The target is an archaeal lactoylglutathione lyase: MYFEEEDLDSFLKKLKEMNSIEYVHELKEQPWGQRVIRFYDPDMHIIEVGEPMESVVKRLLSEGLPVEETSKRTLMPEEFVRQFL

Our starting nanobody, numbered sequentially along its chain, is: DVQLQESGGGSVQAGGSLTLSCTASGLTSYFYTMGWYRQAPGKERELIATIISPRTIYYKDSVQGRFIITRDNTGDNTKSTVTLQMNRLKPEDTAVYYCNTAVFPLGKITWGQGTRVTVSS

Modelled complex:
Amino acid sequence: MYFEEEDLDSFLKKLKEMNSIEYVHELKEQPWGQRVIRFYDPDMHIIEVGEPMESVVKRLLSEGLPVEETSKRTLMPEEFVRQFL
Amino acid sequence: DVQLQESGGGSVQAGGSLTLSCTASGLTSYFYTMGWYRQAPGKERELIATIISPRTIYYKDSVQGRFIITRDNTGDNTKSTVTLQMNRLKPEDTAVYYCNTAVFPLGKITWGQGTRVTVSS
């Protein structure tokens, strides 16, 4: 299952307080620039929680990547990326 | 490998409606985009609508309010179907419509073969 969370640091902190969570990995930045947490539910299904791609695009643009390079890294259409200039 | 199968194109009079469908198979993740582009003769391919994430949908301004994109996962995480409901069609909507998907773990964009839509006056 895949979900989005604006504040992954706070989300991970809450998960750690549960003490029963088995992780695939904690917070990790993917090659496409998205920070993601992956862990197991009680039935051993993988749950993936990532930051919204709008946040990733905004961050890359603010760091100075041009629209074309931001689009290429995130796999987001250039038209979508331009919305955040 | 991800594969896309498109359907639903055809001819319709201005003011009519069509529904396009695209089924992606071979998905290996729940995280992917699916969307529609179109290309009219002599024009560049343009983005029409795409589902970016569960909560974020992009529409080109000229189709917003007329076109509706939805995604339906039919209980199998290896397949997904996206539909484009096209209402109040205009002659300027005449084009070949292409489905695509970006599958983030694979770093790969896959395109469909295209389906033709013709809107006559």

Every structure and outcome here is a computed prediction, plausible but never measured.

We begin with P105R/G107R in the binder's CDR3, and following these swaps it is predicted to bind more tightly. P105 rests against the target's W32. R105 keeps that contact and adds a salt bridge to E48 and a hydrogen bond to Q30, despite lying against the positively charged R38. Where G107 only grazes the target's L75, R107 leans on it and hydrogen-bonds to the backbone of K72 and R73. The new polar links probably help, though we can't divide the credit. This becomes our working design.

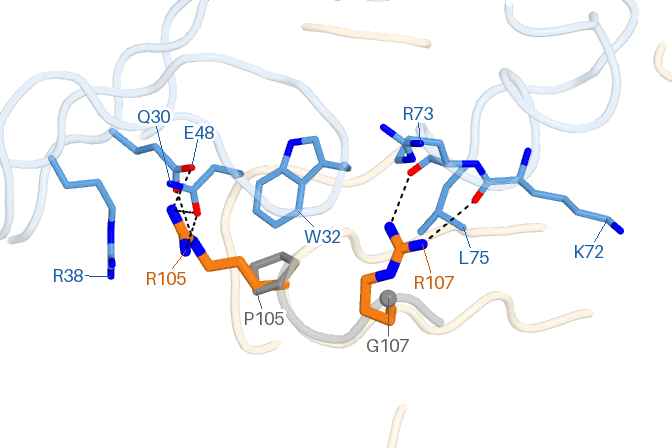
P105R/G107R, with old side chains in gray, new ones in orange, and target residues, including W32, E48, K72 and R73, in blue. Here and below, any dashes link polar atoms that lie close in one sampled model; a bond that most other predictions lack is treated as absent in the text.

Under S29N/P54I/F104L, predicted binding is better. In CDR3, L104 keeps phenylalanine's contacts with the target's W32, L75 and M76 and also reaches M53, so leucine may fit this greasy patch well. The binder's N29 just brushes the target's first two residues, while position 54 lets go of target Y2 and CDR1 sheds some packing. No swap is tested alone, and we carry all three forward.

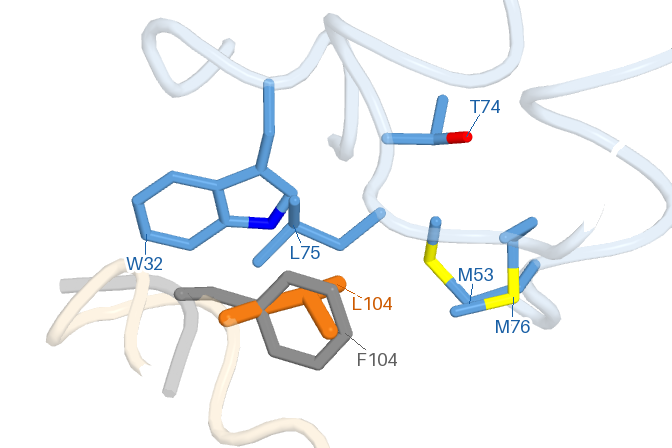
F104L among target residues W32, M53, T74, L75 and M76.

Next comes T28G/F31P in CDR1, which greatly stabilizes the modelled complex. Position 28 has no lasting contact before or after. P31 holds the target's Y2 and M53, as F31 does, and adds W32. The binder's Y30, T33 and I52 gain packing on target Y2, M76 and M53, respectively, while R105 parts from target Q30 and R38. Perhaps flexible glycine and rigid proline together reshape the loop. Both join the working design.

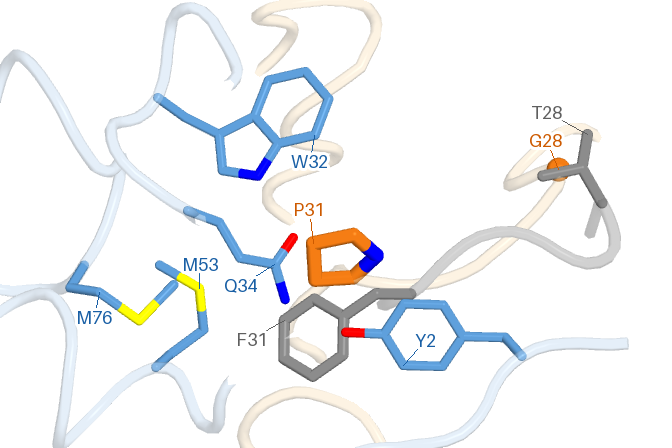
T28G/F31P with target residues Y2, W32, Q34, M53 and M76.

Y58S/A102L is a large predicted loss for binding. In the working design, Y58 of CDR2 lies across the target's helical residues E79, F80 and Q83, while A102 skims L75. The variant can't be placed reliably, so we can only suspect the missing ring, crowding at 102, or both. We keep neither swap.

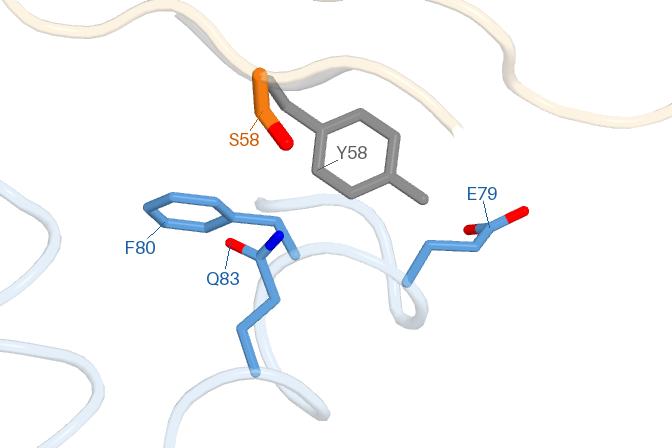
Y58S laid onto the working design's pose, beside target E79, F80 and Q83.

Following T56V/R105N, we expect much weaker binding. Valine lacks the hydroxyl that T56 offers the target's E54, and the packing on E54 and F80 goes too. N105 still meets target W32 but cannot form a salt bridge with E48. The binder's R55 picks up salt bridges to target E4 and E54, apparently without making up the difference. The working design stands.

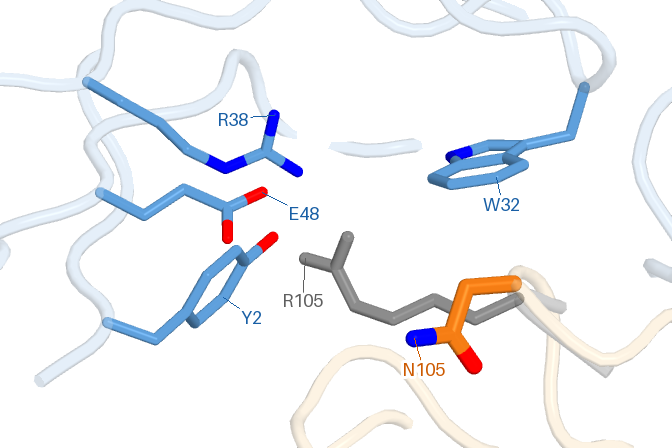
R105N with target residues Y2, W32, R38 and E48.

Under P31L/A102S/I109E, computed binding is far worse. L31 retains the target's Y2 but gives up W32 and M53. S102 grazes target L75 much as alanine does, and E109 loses isoleucine's faint touch there. Looser CDR1 packing or added polarity near a hydrophobic residue could be responsible, and we drop all three.

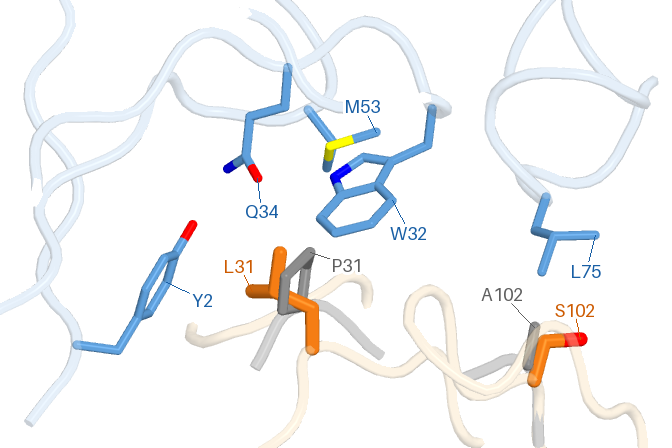
P31L/A102S with target residues Y2, W32, Q34, M53 and L75.

Now take P31I/S53A, which strongly destabilizes the predicted complex. I31 stays on the target's Y2 and M53 but misses W32. In CDR2, A53 touches target Y2, yet without a hydroxyl it cannot keep serine's hydrogen bond to E4. That bond may matter, although the two swaps are entangled. We leave both behind.

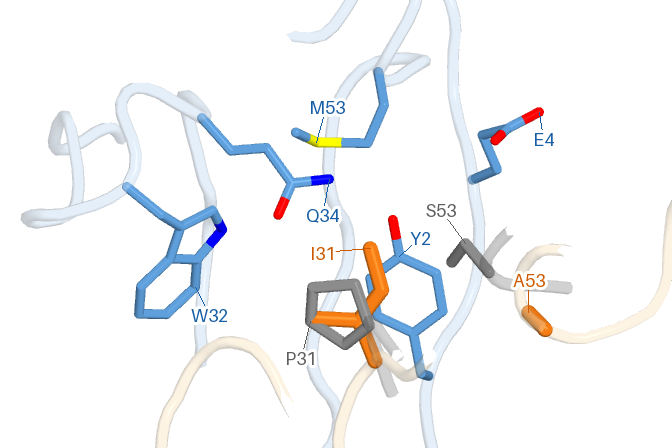
P31I/S53A with target residues Y2, E4, W32 and M53.

L104R/I109L is a loss for modelled binding. R104 keeps most of leucine's neighbours and hydrogen-bonds to the target's Y2, but loses L75. The binder's position 109 stays marginal. Putting a charge into a hydrophobic patch plausibly costs more than the new bond returns, so the working design stays.

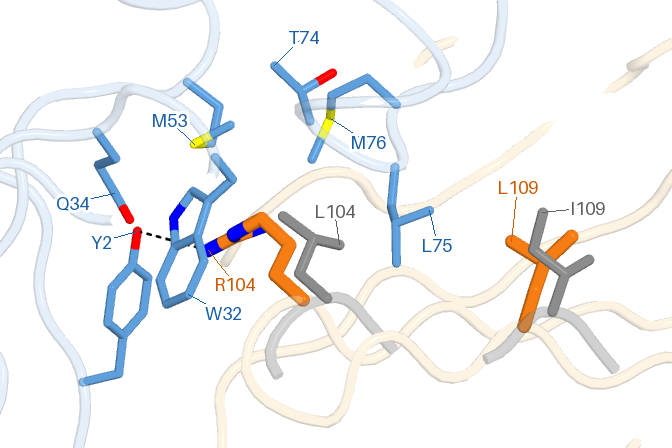
L104R/I109L with target residues including Y2, W32, L75 and M76.

Following S53E/Y58P, the nanobody is predicted to bind far less tightly. No trustworthy pose emerges, so we reason from the old contacts. Glutamate would put a negative charge by the target's E4, while proline removes the ring covering E79, F80 and Q83 and may distort the binder's backbone. Neither is kept.

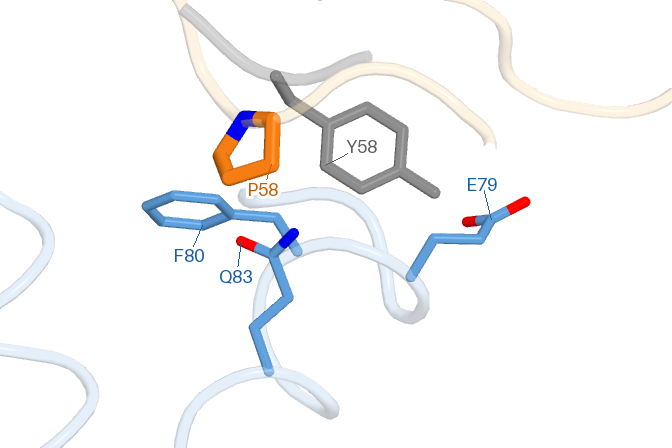
Y58P laid onto the working design's pose, beside target E79, F80 and Q83.

Under L104E/K108M/I109V, expected binding is much worse. E104 touches the target's W32 and M76 but loses M53, T74 and L75. M108 hardly reaches target L75, like the lysine before it, and V109 settles against it. Both charges at 104 have now appeared in poorer designs, suggesting that this patch prefers a neutral partner. We discard the set.

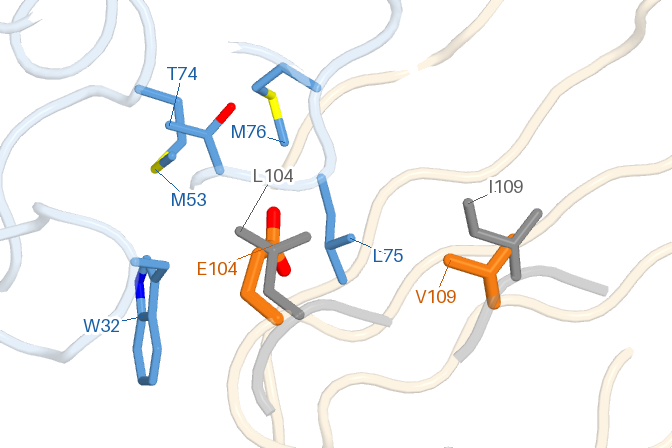
L104E/I109V with target residues W32, M53, T74, L75 and M76.

The next round, Y30R/L104I/R105S, destabilizes the computed complex. R30 only brushes the target's Y2, where tyrosine packs against it, and I104 misses target T74 and L75. S105 keeps target W32 but forfeits the salt bridge to E48, as asparagine does, which hints that the bridge is useful. These swaps are set aside.

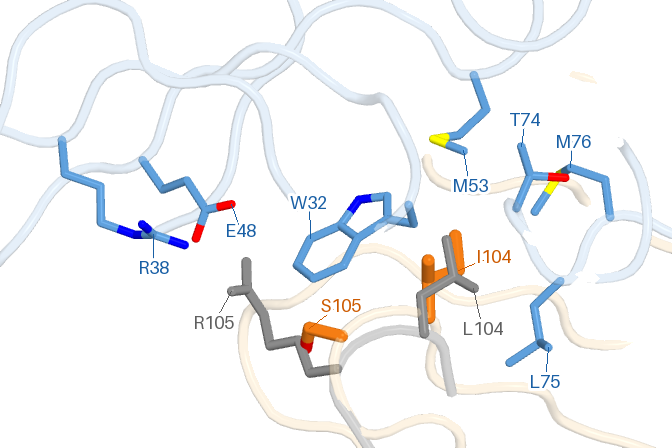
L104I/R105S with target residues including W32, E48, T74 and L75.

S53W/I54W is a heavy loss for predicted binding. Both tryptophans find the target's Y2, and W54 also reaches F3, but neither keeps the contact that S53 and I54 now make with E4. The binder's Y30, P31 and I52 lose packing too, so the bulky pair may be shifting its surroundings. We stay with the working design.

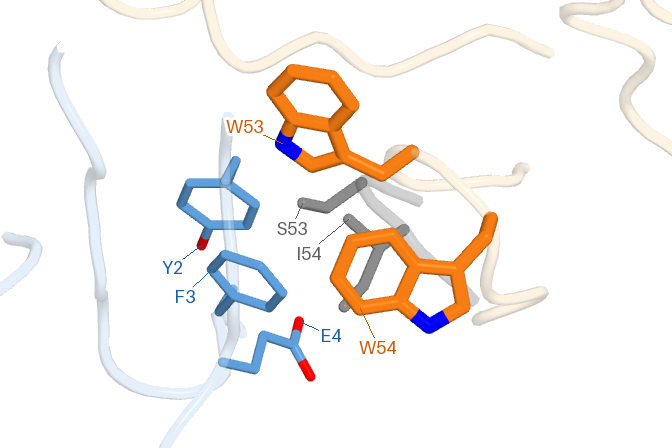
S53W/I54W with target residues Y2, F3 and E4.

Following I54K/A102P, the modelled grip on the target is far weaker. Lysine replaces a hydrophobic side chain lying on the target's Y2 and E4, and proline may strain CDR3 near target L75. Without a dependable structure for the variant, the cause remains open, and we take neither.

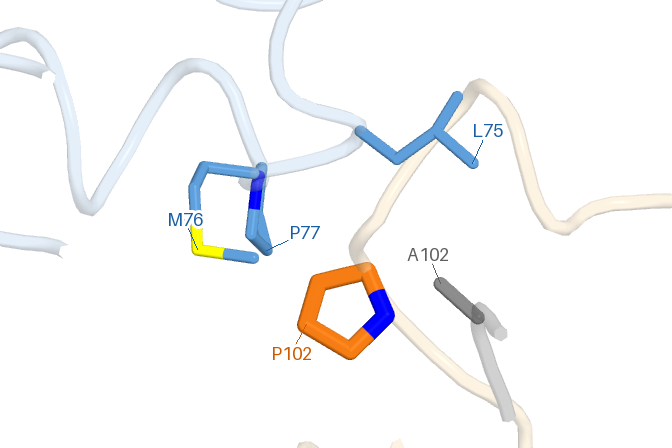
A102P laid onto the working design's pose, beside target L75, M76 and P77.

Under T33I/T56S, predicted binding is far worse. I33 meets the target's M76 just as threonine does. S56 keeps the hydrogen bond to target E54 but, lacking a methyl group, loses the packing on E54 and F80. A little packing slips elsewhere too, yet these contacts hardly explain so large a drop. The threonines stay.

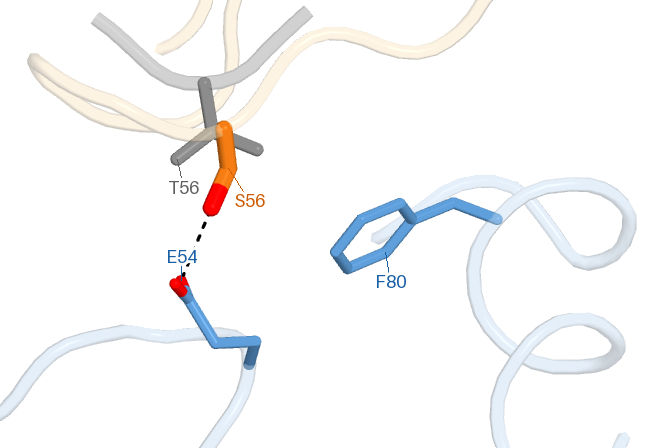
T56S beside target residues E54 and F80.

Then P31N/T56S/L104P leaves the complex's predicted stability about unchanged. N31 keeps only the target's Y2, P104 only W32, and S56 only its hydrogen bond to E54. The binder's I54 gains target F3, and R105 regains Q30 and R38, but the contacts don't really account for the tie. It warns us that P31, T56 and L104 are not indispensable. With no clear gain, the working design remains.

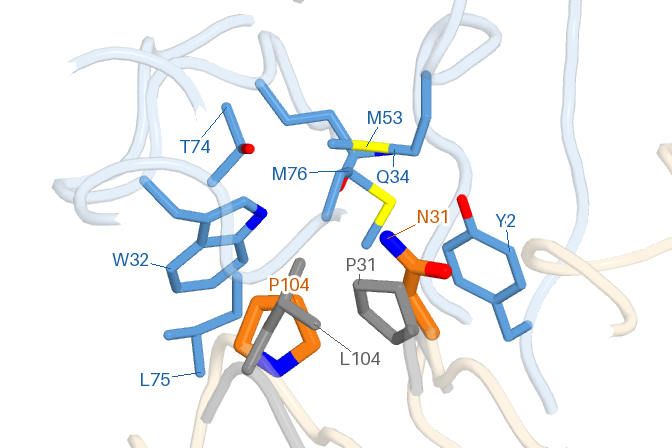
P31N/L104P with target residues including Y2, W32, M53 and M76.

I54F/T56S/L104V is a loss for computed binding. F54 leaves the target's Y2 and E4, and its neighbour S53 loses the hydrogen bond to E4. S56 still holds target E54 and F80, while V104 reaches only W32. Since the previous round tolerates equally sparse contact at 104, the disturbance around E4 is a reasonable suspect. We pass on these swaps.

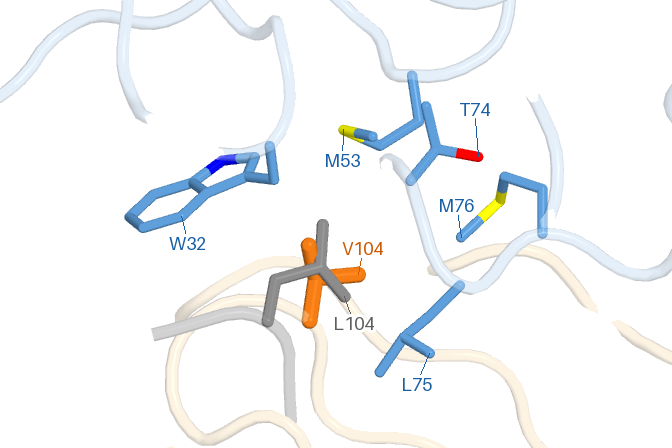
L104V among target residues W32, M53, T74, L75 and M76.

So our best design, predicted to bind far better than the start, carries T28G/S29N/F31P/P54I/F104L/P105R/G107R: DVQLQESGGGSVQAGGSLTLSCTASGLGNYPYTMGWYRQAPGKERELIATIISIRTIYYKDSVQGRFIITRDNTGDNTKSTVTLQMNRLKPEDTAVYYCNTAVLRLRKITWGQGTRVTVSS

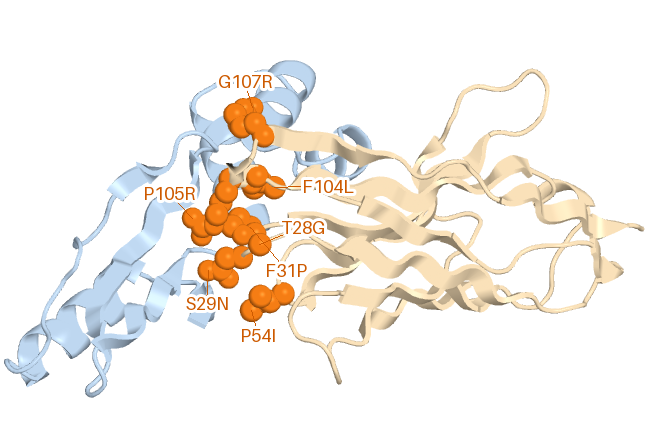
The final complex, with the target pale blue, the binder pale orange, and side chains that differ from the start as orange spheres.

What does this target want? Remembering that every swap comes in company, the predictions favor compact, neutral side chains on its hydrophobic surface: the binder's P31 against Y2, W32 and M53, and L104 against W32, M53, T74, L75 and M76. They favor arginines at 105 and 107, reaching the target's E48 and the backbone of K72 and R73. In CDR2, they favor small hydroxyl residues at 53 and 56 for the target's E4 and E54, with hydrophobic I52 and aromatic Y58 around its F80. And they argue against a charge at binder position 104, bulky rings at 53 and 54, replacing the small A102, or giving up the ring at 58 or the salt bridge from 105.